Mutating a nanobody against a Parvimonas TetR family transcriptional regulator

Target sequence: MRNERLPADERKRQIRYCAKDVFIRKGFHNTTMEDVIAESGLSKGGVYRHYKSTTEMMYDLMEDGCDYRYNVVDNFLKEHKDLDKYDIISEIIVEKILADNELLAVYVMFLQEKNYDESLENLYLKLERETLINMRSLLKNMGINFDFIDDRFFSDFINSLILGGEILKAKGNFYKNKENLKDMIKIYFKNLDR

Starting nanobody, numbered sequentially rather than by an antibody scheme: QVQLQESGGGLVQAGGSLRLSCAASGSIIEDMAMGWYRQAPGKLRELVAAILGSRLTKYADSVKGRFTISRDNAKNTVYLQMNSLKAEDTAVYYCNADSLRDGKFAEYWGQGTQVTVSS

Here is the predicted structure of the unmutated complex.
Amino acid sequence: MRNERLPADERKRQIRYCAKDVFIRKGFHNTTMEDVIAESGLSKGGVYRHYKSTTEMMYDLMEDGCDYRYNVVDNFLKEHKDLDKYDIISEIIVEKILADNELLAVYVMFLQEKNYDESLENLYLKLERETLINMRSLLKNMGINFDFIDDRFFSDFINSLILGGEILKAKGNFYKNKENLKDMIKIYFKNLDR
Amino acid sequence: QVQLQESGGGLVQAGGSLRLSCAASGSIIEDMAMGWYRQAPGKLRELVAAILGSRLTKYADSVKGRFTISRDNAKNTVYLQMNSLKAEDTAVYYCNADSLRDGKFAEYWGQGTQVTVSS
Repeated sequence: MRNERLPADERKRQIRYCAKDVFIRKGFHNTTMEDVIAESGLSKGGVYRHYKSTTEMMYDLMEDGCDYRYNVVDNFLKEHKDLDKYDIISEIIVEKILADNELLAVYVMFLQEKNYDESLENLYLKLERETLINMRSLLKNMGINFDFIDDRFFSDFINSLILGGEILKAKGNFYKNKENLKDMIKIYFKNLDR
Repeated sequence: QVQLQESGGGLVQAGGSLRLSCAASGSIIEDMAMGWYRQAPGKLRELVAAILGSRLTKYADSVKGRFTISRDNAKNTVYLQMNSLKAEDTAVYYCNADSLRDGKFAEYWGQGTQVTVSS
């Protein structure tokens, strides 16, 4: 069978993607290791070889989400070399807010769970920092610099919109008002440059 | 103060290999985005490879499949393994780091190491 011959990294991805599906169906809190084992079709030992908890699976799914977003931004920059910097940054951020993928739903669960789990809170801080450094690095190769200091306000604002889109079912309304969202974001970055 | 020291450059025959090293001091490389840039005479400095966070790598199209960036956190060192070298790889290679320290972005450059590929 083809799945019996997967490299260890591909097996781990298979397992955490099964966990993703269970998280979306039952919620993170209601998901047990046994639920993931059943979903994967693997043995108990086969799953435990790679993951000791559903928290470890969420940890890796959040890193997958950051990798996905990095590639989306990198591809966007390659395709839109002539846009001004405010158009670029507003497009990138609104794409994050309006993302239509299952990892965003798990990200919303993560934002809630980190308040009750120190390892997930530490991951949030790590990923936030890595994202800022990585985005700065990508943007500098386009000649784009935003020289700002520690802006938890903006991060919290964007995460509030992501939470609202998912929890309040507001994403459709945000989509209809996409240009207003872009304009709001541009105002922030224009004021930062002053 | 972060300092970056490149080594491992030199003269190599086309088709050969070199490994560049960038030793960092003054901060841990896990907290930085690290990369290699190169500049040939009369050309702009261009990105060759970057290692971003703990998992992501990026390569210029011209070096994909031939060059590999890696890091050793214990030695606080980033490497560029360069295989199947071509004459057009001849350049000064620079180590670069981007960091976020005390809420401020900072960028650091090494002094550069010459790579010369002979036919």

All structures and binding effects here are predicted, not measured, and could be mistaken.

1. What does L52G+F105L, in CDR2 and CDR3, do to the starting design, our first reference? Result: The mutant is far inferior by the score. In the reference, Leu52 rests against target Tyr70, and Phe105 against target Leu132, Ile133, Arg136 and Phe148. The mutant cannot be placed reliably. Shrinking both side chains may cost too much hydrophobic contact, but their effects cannot be separated.

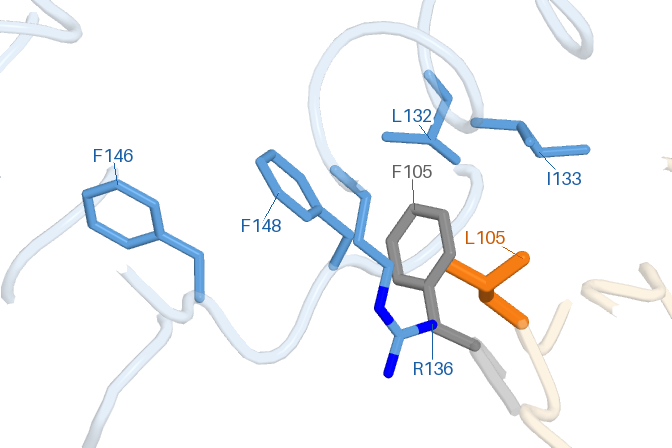
F105L near target Leu132, Ile133, Arg136 and Phe148, with the old side chain gray, the new one orange and target residues blue. Dashes in these pictures mark polar contacts in a single prediction; some don't hold up in repeat predictions, and the text doesn't count them.

2. How does L52I fare? Result: The modelled interface deteriorates. Ile52 still meets target Tyr70, and binder Ser54 gains a hydrogen bond to target Glu63. However, binder Lys58 leaves target Leu138, and binder Asp98 loses its hydrogen bond to target Ser137. Isoleucine branches closer to the backbone, which may disturb the surrounding fit.

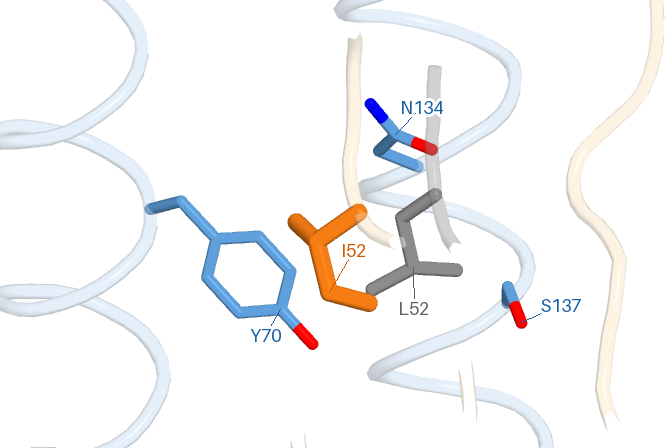
L52I with target Tyr70, Asn134 and Ser137.

3. What follows from L56R in CDR2? Result: The score is about unchanged, so the reference stays. Leu56 lies against target Asp67 and Tyr70, whereas Arg56 forms salt bridges with target Glu63, Asp67 and Glu130. Positive charge suits these acids, but lost hydrogen bonds to target Arg129 and Asn141 may offset the gain.

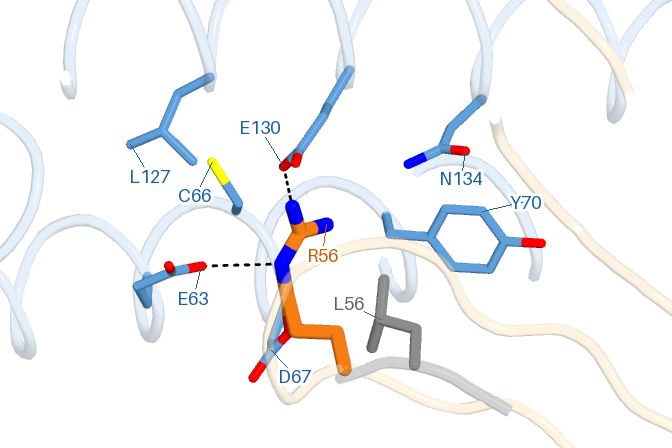
L56R with target Glu63, Asp67, Tyr70 and Glu130.

4. What is the effect of R55L, also in CDR2? Result: It is predicted to impair binding severely. Arg55 forms salt bridges with target Glu63 and Asp67, which leucine cannot do, and the mutant has no dependable pose. This design seems to rely on a positive charge at that acidic patch.

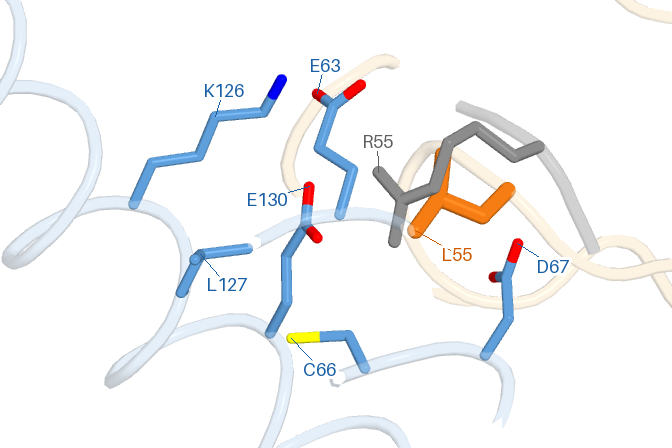
R55L with target Glu63, Asp67 and Glu130.

5. And R55V? Result: It is computed to be highly unfavorable. The smaller valine also gives up Arg55's salt bridges, and the pose is again uncertain. Two hydrophobic shapes giving the same outcome points to the missing charge.

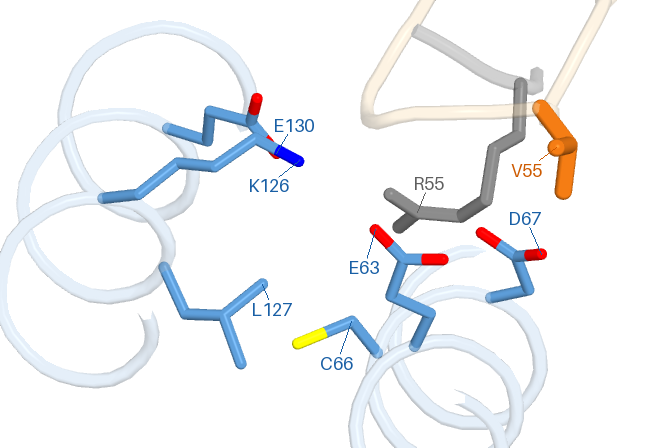
R55V with target Glu63, Asp67 and Glu130.

6. What happens with D31Y+L52M+F105Y, one mutation in each CDR? Result: The modelled interface deteriorates sharply. Tyrosine cannot replace Asp31's salt bridge to target Arg129, methionine is more flexible than Leu52, and Tyr105 brings a hydroxyl to a largely hydrophobic site. With no reliable pose, the cause remains open.

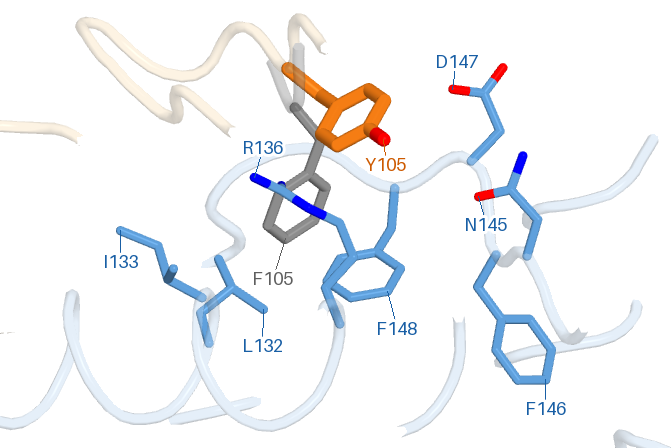
F105Y with target Leu132, Ile133, Arg136 and Phe148.

7. How does D31Y+L52F+F105Y compare with the reference? Result: It is far inferior by the score. Phenylalanine could in principle stack on target Tyr70, but no trustworthy pose emerges. The two tyrosines shared with the previous mutant may be responsible, so this says little about position 52.

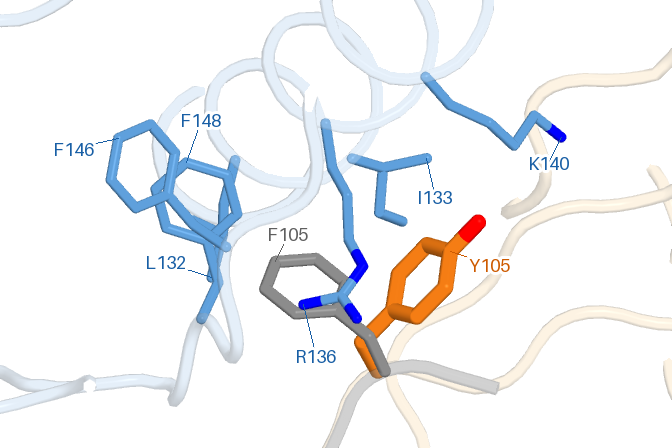
F105Y with target Leu132, Ile133, Arg136 and Phe148.

8. What does S54R in CDR2 do? Result: It is predicted to improve binding and becomes the reference. Ser54 hardly reaches the target, while Arg54 forms salt bridges with target Glu63, Asp64 and Asp67, plus a backbone hydrogen bond to Asp67. A long, positive side chain in this acidic cluster probably outweighs the repulsion from target Arg16 nearby. Binder Leu52 also trades target Tyr70 for Leu138.

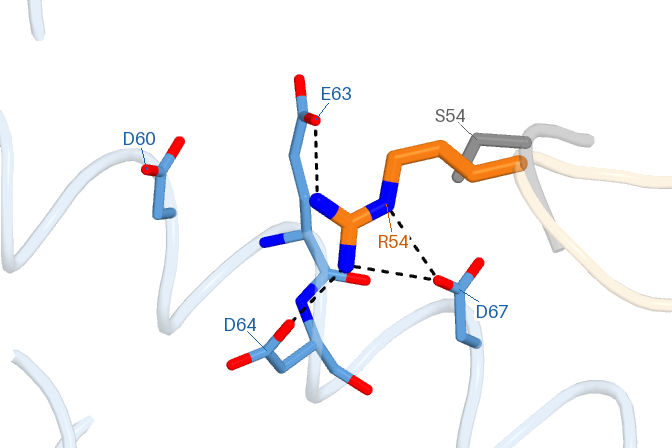
S54R with target Asp60, Glu63, Asp64 and Asp67, the old binder overlaid on the new pose.

9. What comes of N96D+F105Y at the base and within the loop of CDR3? Result: The pair is computed to be strongly unfavorable. Asn96 hydrogen-bonds to target Lys140, and aspartate could add a salt bridge, but the mutant has no credible pose. Tyr105 appears in all three such outcomes since the sixth mutant, which makes it a suspect, though it is never tested alone.

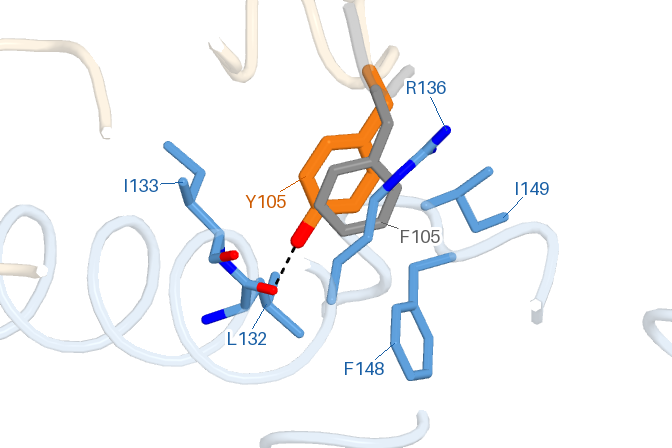
F105Y with target Leu132, Ile133, Arg136 and Phe148.

10. How does R54S+L56R+K104R, in CDR2 and CDR3, perform? Result: The mutant is inferior by the score. The pose shifts, and Ser54 offers a hydrogen bond to target Glu63 in place of Arg54's salt bridges. Arg56 leaves target Tyr70 and Asp74 to pair with Glu63, Asp67 and Glu130, while Arg104 only grazes the target. Arginine seems more useful at 54 than at 56, in line with the single mutants.

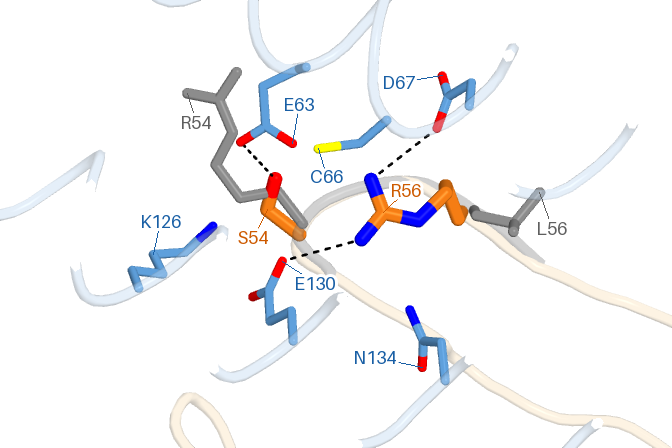
R54S+L56R with target Glu63, Asp67 and Glu130, the old binder overlaid on the new pose.

11. What about G53N+R55G in CDR2? Result: Predicted binding is much the same, and neither mutation is kept. Asn53 retains the backbone hydrogen bond to target Asn134, adds a side-chain one and touches target Glu130. Gly55 gives up contact with target Asp67, and binder Arg54 loses its bonds to Asp64 and the backbone-mediated link to Asp67. Removing Arg55 is tolerated here, plausibly because Arg54 now supplies the charge.

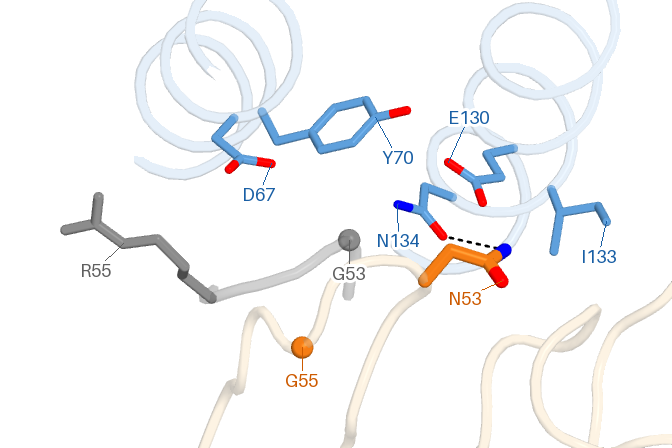
G53N+R55G with target Asp67, Glu130 and Asn134.

12. What does D31N+L56F+F105I, spanning all three CDRs, bring? Result: The modelled interface improves, making this the reference. Asn31 gives up a backbone hydrogen bond to target Arg129 but removes a negative charge beside target Glu130. Phe56 covers target Asn71 as well as Tyr70 and Asp74. Ile105 keeps target Leu132 and Arg136 and exchanges Phe148 for Ile133, so a ring is evidently not essential there. Binder Glu107 also gains a salt bridge to Arg136. Less repulsion and broader packing may both help, but no one mutation can be credited.

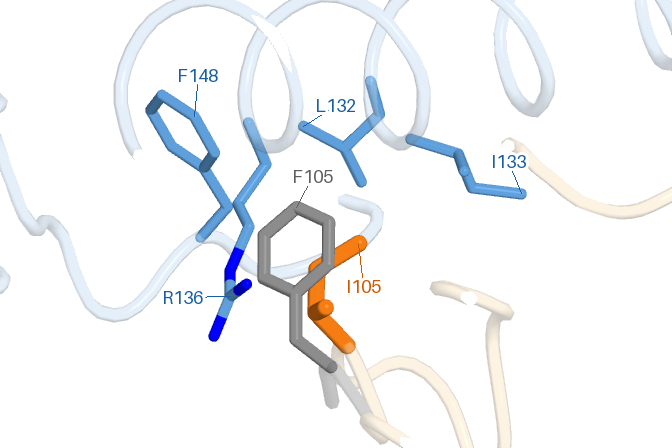
F105I with target Leu132, Ile133, Arg136 and Phe148.

13. How does M32Q+S99R, in CDR1 and CDR3, fare? Result: It is computed to be favorable and becomes the reference. Met32 only brushes target Ile133, whereas Gln32 lies against target Glu130. Arg99, like the serine before it, scarcely meets Ile133. Binder Asn31 gains a hydrogen bond to target Glu63, and both it and binder Ala33 form backbone hydrogen bonds to target Asn134. Better seating of CDR1 may explain the gain, though either mutation could cause it.

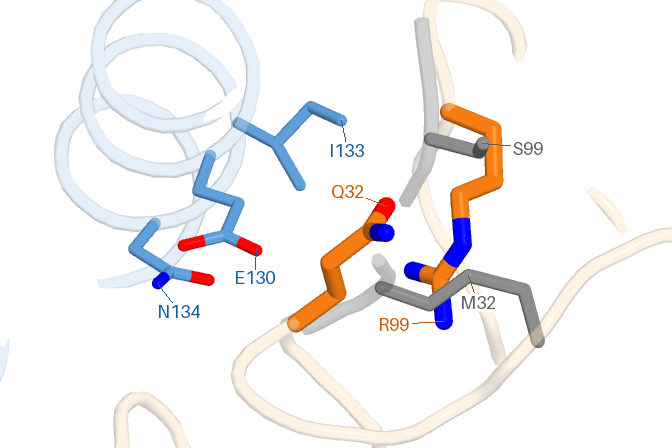
M32Q+S99R with target Glu130, Ile133 and Asn134, the old binder overlaid on the new pose.

14. What follows from Q32D+E107G, again in CDR1 and CDR3? Result: It is predicted to impair binding greatly. Asp32 loses contact with target Glu130, perhaps through charge repulsion, and the new CDR1 hydrogen bonds disappear. Gly107 cannot make Glu107's salt bridges to target Arg136 and Lys140. Either loss could matter.

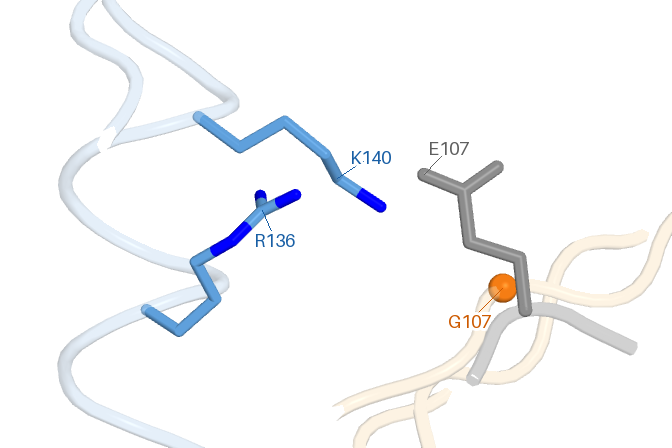
E107G with target Arg136 and Lys140.

15. What is the effect of R55T+K104R, in CDR2 and CDR3? Result: The mutant is about level by the score and is not kept. Thr55 retains the backbone hydrogen bond to target Asp67, adds another and removes a positive charge near target Arg16. Arg104 forms a salt bridge with target Asp147, which lysine does not, but binder Leu100 loses target Leu132. The added contacts bring no clear net benefit.

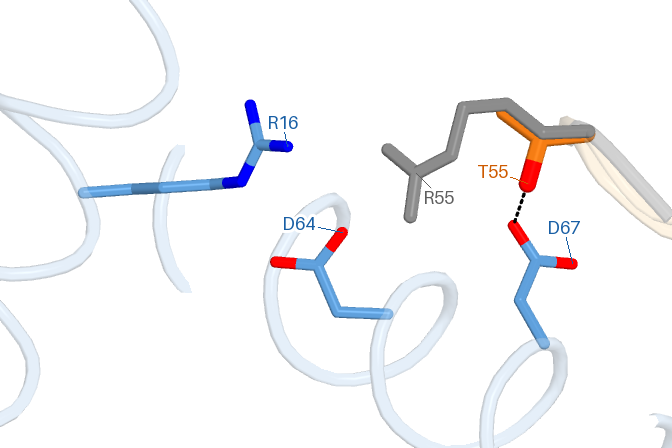
R55T with target Arg16, Asp64 and Asp67.

The best design is mutant 13, carrying D31N+M32Q+S54R+L56F+S99R+F105I. It is far superior to the start by the score, and its interface is predicted with confidence.

Final sequence: QVQLQESGGGLVQAGGSLRLSCAASGSIIENQAMGWYRQAPGKLRELVAAILGRRFTKYADSVKGRFTISRDNAKNTVYLQMNSLKAEDTAVYYCNADRLRDGKIAEYWGQGTQVTVSS

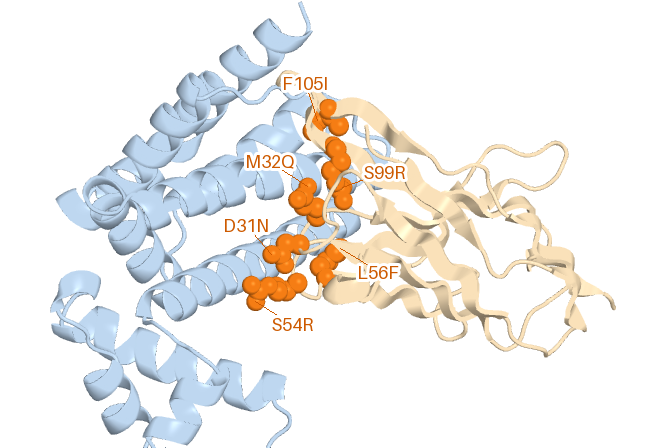
The final complex, with the target pale blue, the binder pale orange and side chains that differ from the start as orange spheres.

What does this target want? The predictions favor an arginine in CDR2 facing the target's acidic patch from Asp60 to Asp67. The clearest gain comes from Arg54, and once it is present, position 55 appears tolerant. They also favor hydrophobic side chains, with binder Leu52 and Phe56 at target Tyr70, and binder Leu100 and Ile105 around target Ile133.

In CDR1, the favored design has neutral, polar Asn31 and Gln32 beside target Glu130, with backbone hydrogen bonds to target Asn134. It pairs binder Asp98 and Glu107 with target Arg136 and Lys140, and binder Lys58 with target Asp74.

The predictions argue against leaving the acidic patch without an arginine, and against isoleucine at 52. Tyrosine at 31 or 105, aspartate at 32 and loss of Glu107 also look risky, although that evidence comes only from combined mutations.